Target: RNA 2',3'-cyclic phosphodiesterase from Halomonas.

Target sequence: MRLFLALVPPPALRRRLGVLADTAQSRCGGRRMPDDSVHLTLAFLGEQPDARATAIADWLTRFTLLPGRWRLDRWGQFRRPGIVWVGGAEPDPALVGLQHQLWEGLERLGVEGRPERFVPHVTLLRRAARPPGQDLPAVSLDWTYSRIELIRSTVTPRGSHYACLARTPGPHPGVSADGRGEEGR

Starting minibinder sequence: SVDDMSTKEQKELFKSYDKELKKLDKERKKAGGKRRKEIEKLMNYTEDLIIDLFHNLLNKGQEKFDNDPV

Predicted structure:
Amino acid sequence: MRLFLALVPPPALRRRLGVLADTAQSRCGGRRMPDDSVHLTLAFLGEQPDARATAIADWLTRFTLLPGRWRLDRWGQFRRPGIVWVGGAEPDPALVGLQHQLWEGLERLGVEGRPERFVPHVTLLRRAARPPGQDLPAVSLDWTYSRIELIRSTVTPRGSHYACLARTPGPHPGVSADGRGEEGR
Amino acid sequence: SVDDMSTKEQKELFKSYDKELKKLDKERKKAGGKRRKEIEKLMNYTEDLIIDLFHNLLNKGQEKFDNDPV
């Protein structure tokens, strides 16, 4: 399975990112990311055997994530693949720390390929014809996040498909069967 | 799969897809109607392969960030 760990924007932020993506596409050309595919990749895991994918999923369901906040305040690009993205001026220290924590766990599970650099970014366009210029609107978004998702990526002639295989526990534990949630008093 | 390839093989594959994408874009510009849409779908598939391979190379420290933010 081809896997990555990601933050997925909540619906309100996804809509705002969609507006930025539409504006960027009108100015830069290229192909717009579908709204339901917009994400921040925390760790790209590549191809993993099914047994390791299961172990990663189980580990992630027990990973304690403190809720965090990420400010997006600029446009950027990767010229070679023609990617236009939004992100921060500097690597966010909390996201860098989170990425390090995730890779410590992944390495214990036998996942290789820990990156030398981490540039948090949200891809909005692919195959852009022009770089993002000064005619784009200012980016000023706050992303409050509380869950990490393990996502399977499938690339076909019909397009890319993303499926969530697992997620970290939510900040609001599920209601118990009796509706009180008292098991962890 | 791509992950079974050496870094050198992945770089060569990246170049091959980039060449194919450029060839398809030239064909797209000459085509019309249904043929043009078929070429555009193939370009989208090739692009998805390029992006996937780019992330593999980036994760292995084999690609540099080649732009500054706006």

All structures and outcomes below were computed by a structure prediction model rather than measured, and real binding may differ.

## Variant 1

The starting binder received p.Lys15Glu, p.Asn44Gln and p.Asp48Tyr. Lys15, in helix 1, had no consistent partner. In helix 2, Asn44 touched target Arg31 and Arg127, while Asp48 formed a salt bridge with target Arg126 and hydrogen-bonded to Ser160.

The variant was predicted to bind more weakly and was dropped. It could not be placed reliably on the target. Losing the Asp48 carboxylate was a plausible cause, though not an isolated one.

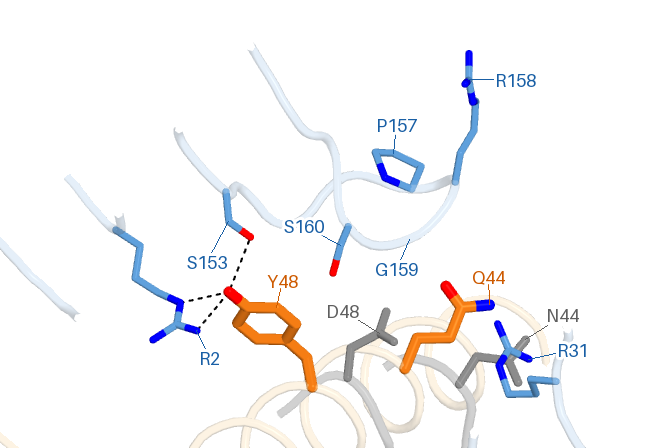
Binder p.Asp48Tyr and p.Asn44Gln (old side chains gray, new orange) with target residues including Arg31 and Ser160 (blue). Each close-up shows one of several predicted models, with close polar atoms joined by dashes; a bond that most other predictions lack is treated as absent in the text.

## Variant 2

In helix 2, p.Met43Trp and p.His55Asp replaced residues lying against target Arg127 and Phe44, respectively.

The modelled interface deteriorated, so the starting design remained the current lead. No dependable binding position emerged, leaving the effects of added bulk and added charge unresolved.

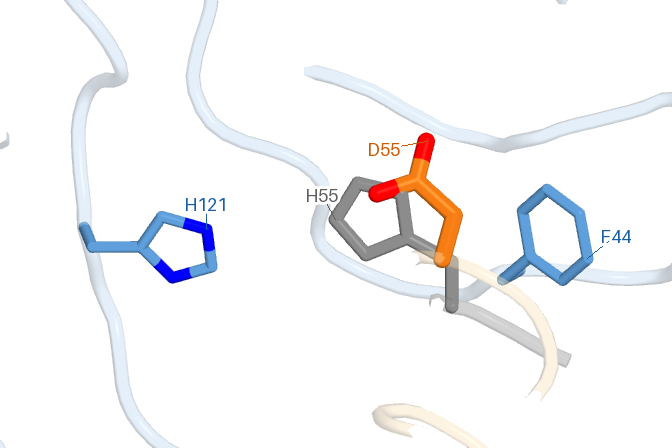
Binder p.His55Asp with target Phe44 and His121.

## Variant 3

The substitution p.Asp52Val removed a helix 2 carboxylate that paired with target Arg2.

Tighter binding was predicted, and this became the current lead. Val52 rested against the same arginine, while binder Glu63 lost its salt bridge to target Arg80. Arginine has a hydrocarbon stem as well as a charged tip, and nonpolar packing may have suited this site better than an ion pair.

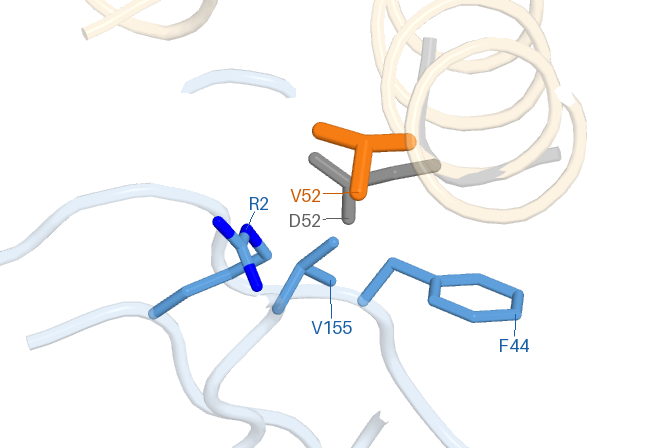
Binder p.Asp52Val with target Arg2, Phe44 and Val155.

## Variant 4

This variant combined p.Asp66Glu in helix 3 with p.Val70Tyr in the tail. Asp66 had hydrogen-bonded to the backbone of target Arg79, and Val70 had touched target Pro132 and Gly133.

Predicted binding was essentially unchanged, and neither was kept. Glu66 retained contact but lost the hydrogen bond, while Tyr70 moved to a patch around target Gly88 and Val119. Gains and losses may have cancelled.

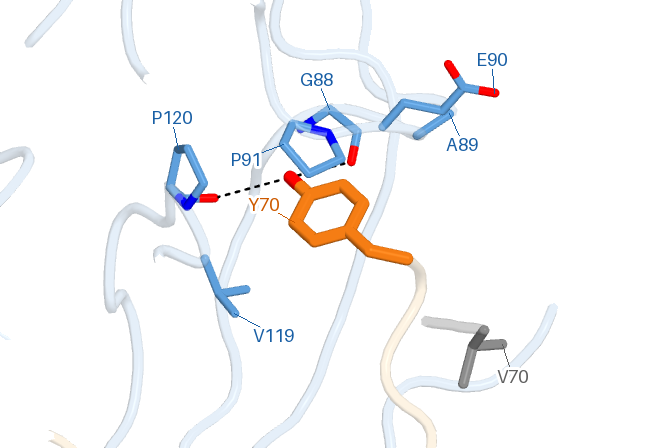
Binder p.Val70Tyr with target Gly88 and Val119, the old binder overlaid on the new pose.

## Variant 5

Here p.Glu47Arg, p.Leu49Lys and p.Pro69Ile were introduced together. In helix 2, binder Glu47 had formed salt bridges with target Arg31 and Arg127, and Leu49 had met target Val155. The tail's Pro69 lay against target Arg74.

The result was expected to be a much weaker binder and was discarded. Arg47 brought positive charge close to target Arg127, Lys49 found no stable partner, and Ile69 touched target Trp75 and Pro132. Charge repulsion probably contributed, although its share was not separable.

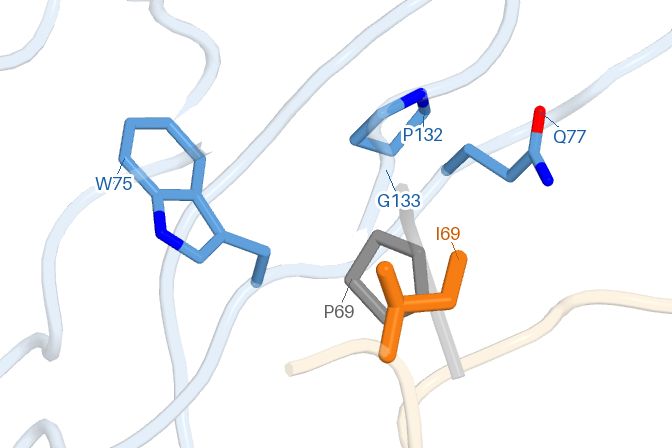
Binder p.Pro69Ile with target Trp75 and Pro132, the old binder overlaid on the new pose.

## Variant 6

The substitutions p.Val52Glu, p.His55Glu and p.Pro69Val altered residues contacting target Arg2, Phe44 and Arg74, respectively.

Weaker binding was predicted, and the current lead stood. Glu52 formed a salt bridge with target Arg2, Glu55 only grazed target Phe44, and Val69 met target Trp75. The restored ion pair apparently could not offset the other changes, including poorer packing against the aromatic ring.

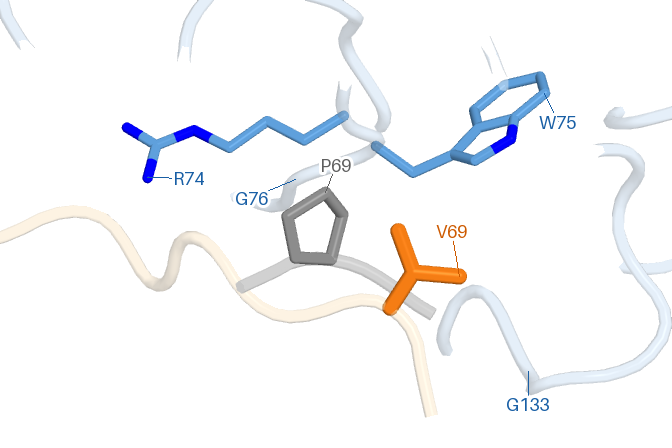
Binder p.Pro69Val with target Arg74 and Trp75, the old binder overlaid on the new pose.

## Variant 7

On its own, p.Pro69Asp replaced the tail proline beside target Arg74.

The modelled interface was about as good as before, and the substitution was not retained. Asp69 touched target Gln77 instead, suggesting that the tail could exchange partners at little cost.

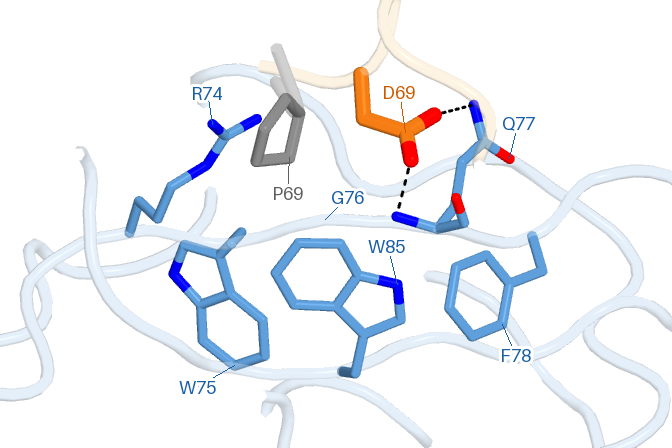
Binder p.Pro69Asp with target Arg74 and Gln77.

## Variant 8

The substitution p.Glu47Asp shortened the binder acid that paired with target Arg31 and Arg127, touched Arg126 and hydrogen-bonded to the Arg127 backbone.

The modelled interface improved, making this the current lead. Asp47 kept the salt bridge to target Arg31 and contact with Arg127, and binder Asp66 gained a salt bridge to target Arg117. A shorter acid may have fitted better, but its reduced local contacts did not explain the gain.

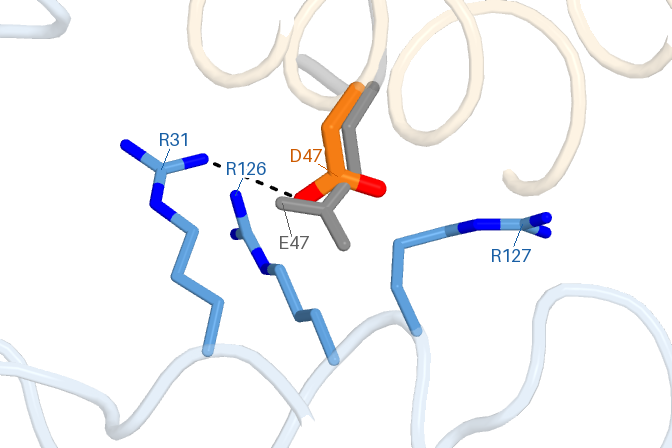
Binder p.Glu47Asp with target Arg31, Arg126 and Arg127.

## Variant 9

Next, p.Asp47Leu exchanged the acid paired with target Arg31 for a similarly shaped nonpolar residue.

This variant was predicted to bind more weakly and was set aside. Leu47 lay against target Arg126 and Arg127 but could form no salt bridge, implying that charge mattered here.

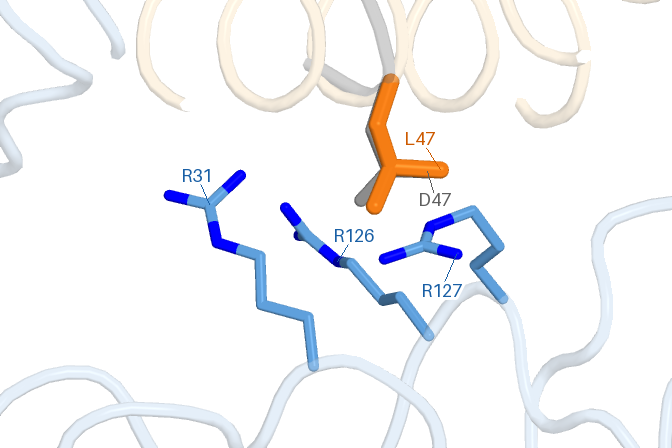
Binder p.Asp47Leu with target Arg31, Arg126 and Arg127.

## Variant 10

With p.Asn44Ile, a branched hydrocarbon replaced a residue that touched target Arg31 and hydrogen-bonded to it through the binder backbone.

The modelled interface deteriorated, so Asn44 stayed. Ile44 kept the contact without the hydrogen bond, and binder Asp66 lost its pairing with target Arg117. These charged surroundings probably favored a polar residue.

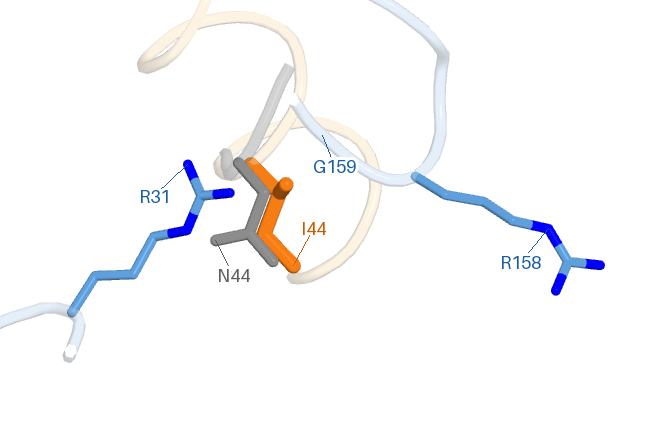
Binder p.Asn44Ile with target Arg31, Arg158 and Gly159.

## Variant 11

The substitution p.Asp47Tyr put an aromatic ring in place of the acid contacting target Arg31 and Arg127.

Binding was predicted to be far weaker, and Asp47 was retained. Tyr47 hydrogen-bonded to the target backbone at Pro81 and Arg127, but the salt bridge disappeared, as did hydrogen bonds from binder Asn44 and Asn59. Bulk may have compounded the loss of charge.

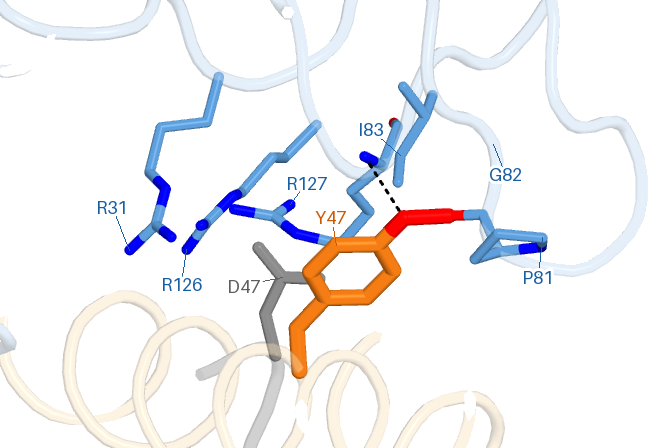
Binder p.Asp47Tyr with target Arg31, Pro81, Arg126 and Arg127.

## Variant 12

This variant carried p.Asp3Gly, p.Asn44Gly and p.Asp47Glu. Asp3, in the N-terminal loop, had paired with target Arg2 and hydrogen-bonded to the backbone of target Glu47. Binder Asn44 and Asp47 both engaged target Arg31.

The modelled interface deteriorated sharply, and none was kept. Binder Glu47 paired with target Arg31, Arg126 and Arg127, but the glycines made little contact, the binder shifted, and its Tyr45 left target Thr156 and Pro157. Lost side chains and a more flexible helix may both have contributed.

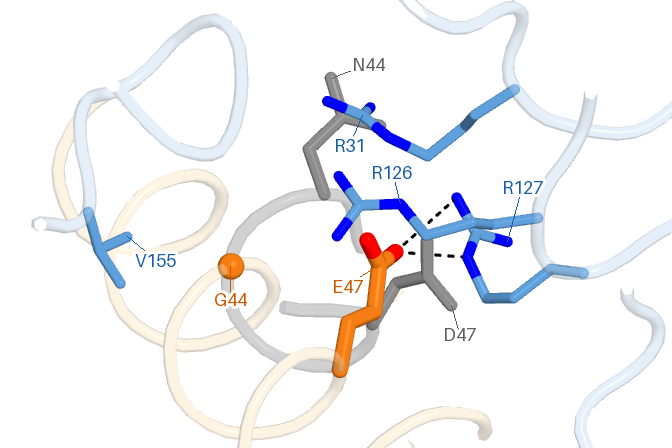
Binder p.Asp47Glu and p.Asn44Gly with target Arg31, Arg126, Arg127 and Val155.

## Variant 13

The next combination was p.Asp48Arg, p.Asn59Leu and p.Glu63Trp. Asp48 had formed salt bridges with target Arg31 and Arg126, and Asn59 had hydrogen-bonded to the backbone of target Phe44. Glu63, in helix 3, lacked a persistent contact.

A much weaker binder was expected, leaving the current lead in place. No reliable complex was obtained. Repulsion between Arg48 and the target arginines was plausible, but could not be separated from the other changes.

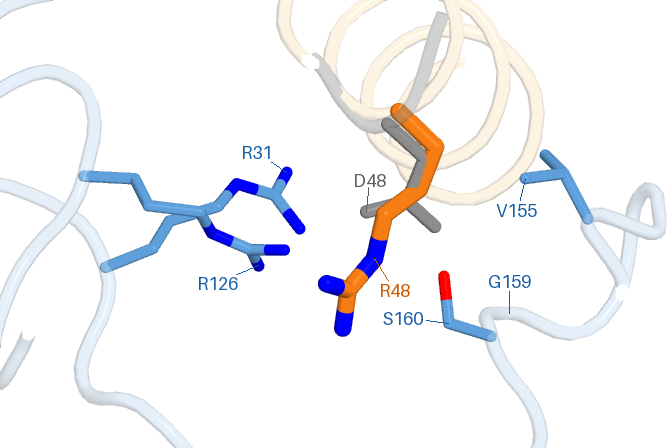
Binder p.Asp48Arg with target Arg31, Arg126 and Ser160.

## Variant 14

Here p.Asn56Ile in helix 2 accompanied p.Pro69Phe. Asn56 had only brushed target Arg2, and Pro69 by then made marginal contact with target Gln77, Trp85 and Val119.

The variant was predicted to bind more tightly and became the current lead. Ile56 settled against target Phe44, and Phe69 against target Arg74, Trp85 and Ala89. Fuller nonpolar packing at either or both positions probably helped.

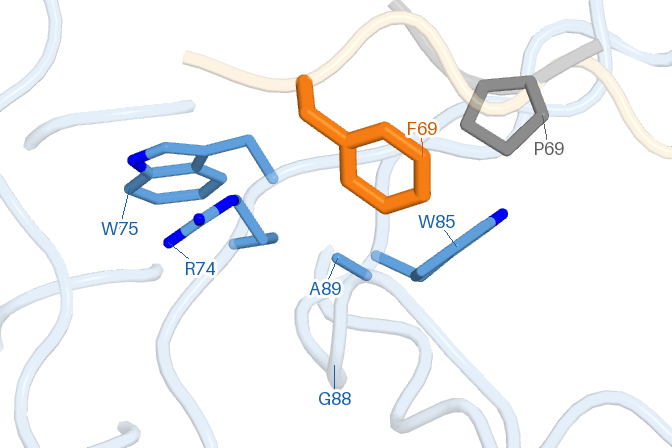
Binder p.Pro69Phe with target Arg74, Trp85 and Ala89, the old binder overlaid on the new pose.

## Variant 15

The substitutions p.Ile51Asn, p.Asp66Leu and p.Val70Ala were made together. Ile51, in helix 2, had touched target Ile83 and Arg126. Asp66 had paired with target Arg79 and shared a backbone hydrogen bond with Gln77, while Val70 contacted target Trp75, Gly133 and Gln134.

Expected to be a stronger binder, this variant became the current lead. In a shifted pose, Asn51 hydrogen-bonded to target Arg126, the Leu66 backbone hydrogen-bonded to that of target Arg79 and Arg80, and Ala70 made scant contact. Binder Asp47 also gained a salt bridge to target Arg126. Better polar pairing may have helped, but no substitution could be credited individually.

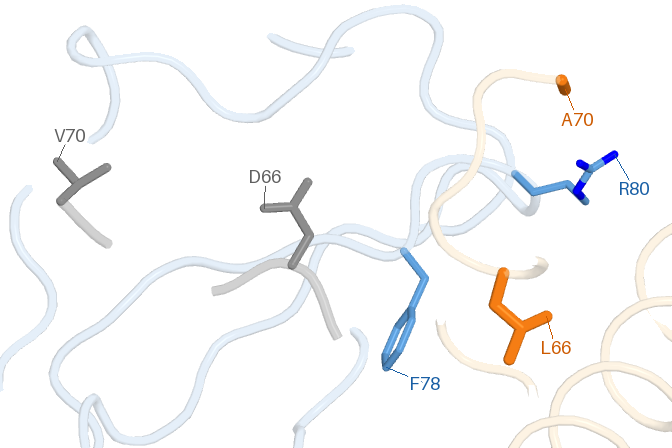
Binder p.Asp66Leu and p.Val70Ala with target Phe78 and Arg80, the old binder overlaid on the new pose.

## Variant 16

The substitution p.His55Gln replaced the ring lying against target Phe44 with a neutral amide.

Predicted binding hardly changed, and His55 was kept. Gln55 maintained the contact, suggesting that a ring was not essential.

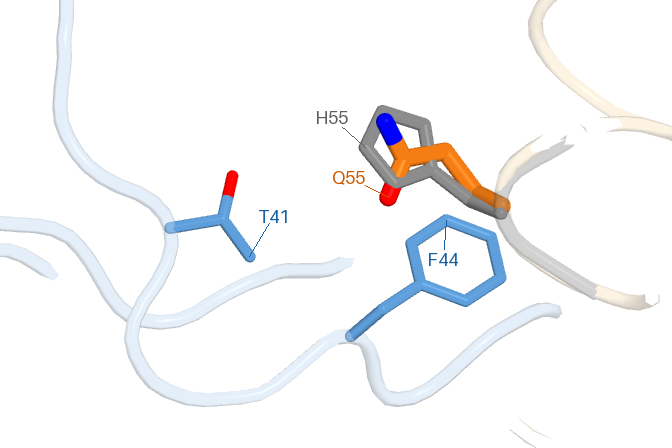
Binder p.His55Gln with target Thr41 and Phe44.

## Variant 17

This variant combined p.Phe14Tyr, p.Val52Tyr and p.Ile56Phe. Phe14, in helix 1, had touched target Arg80 and Pro81, while Val52 and Ile56 met target Arg2 and Phe44, respectively.

The modelled interface was of comparable quality, and the current lead stood. Tyr52 additionally reached target Phe44, Gly46 and the Glu47 backbone, and Phe56 preserved the packing at its position. However, Tyr14 lost target Pro81, and binder Asp3 lost its salt bridge to target Arg2. These changes may have balanced.

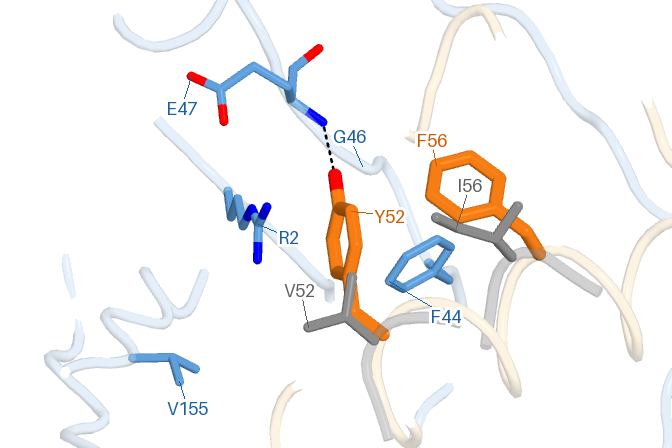
Binder p.Val52Tyr and p.Ile56Phe with target Arg2, Phe44, Gly46 and Glu47.

## Variant 18

The substitutions p.Lys15Met and p.Met43Lys changed residues that only skimmed target Arg80 and Arg127, respectively.

No appreciable change in binding was predicted, and neither was adopted. Met15 remained marginal and Lys43 had no lasting contact, consistent with both positions being peripheral.

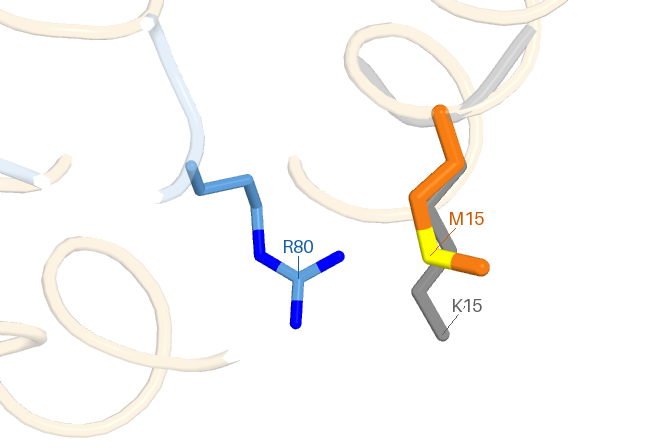
Binder p.Lys15Met with target Arg80.

## Final design

Variant 15 was the best overall and was predicted to bind far more tightly than the start. It carried p.Glu47Asp, p.Ile51Asn, p.Asp52Val, p.Asn56Ile, p.Asp66Leu, p.Pro69Phe and p.Val70Ala.

Final sequence: SVDDMSTKEQKELFKSYDKELKKLDKERKKAGGKRRKEIEKLMNYTDDLINVLFHILLNKGQEKFLNDFA

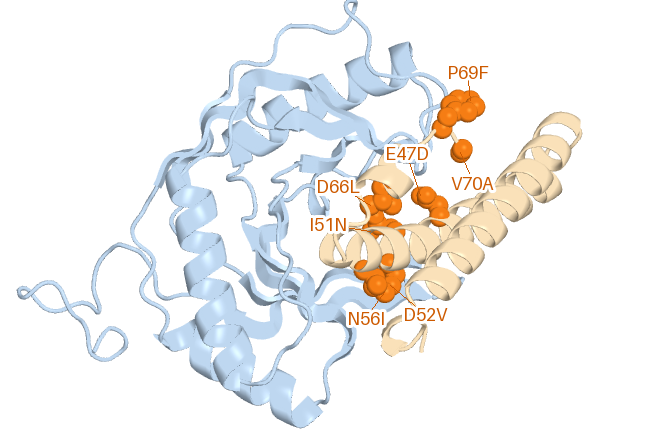
The final complex, with the target pale blue, the binder pale orange and side chains differing from the start as orange spheres.

## What the predictions favored

Binder helix 2 carried most of the interface. Facing target Arg31, Arg126 and Arg127, the predictions favored short acids at binder positions 47 and 48, flanked by asparagines at 44 and 51. Evidence was clearest at 47, where aspartate outperformed glutamate, leucine and especially tyrosine. Positions 48 and 51 were changed only in combinations.

Around target Arg2 and Phe44, the predictions favored uncharged packing from binder Val52, Ile56 and either histidine or glutamine at 55. Binder Tyr45 covered target Val155 to Pro157, and binder Phe54 and Leu58 met target Phe78, although these were never varied. The tail accepted several side chains but changed partners readily, so its preferences were less certain.

The predictions argued against nonpolar or bulky residues at binder position 47 and isoleucine at 44. More tentatively, because the evidence came largely from combined substitutions, they disfavored positive charge at 47 or 48, tyrosine at 48, acids at 52 or 55, and glycine at 3 or 44.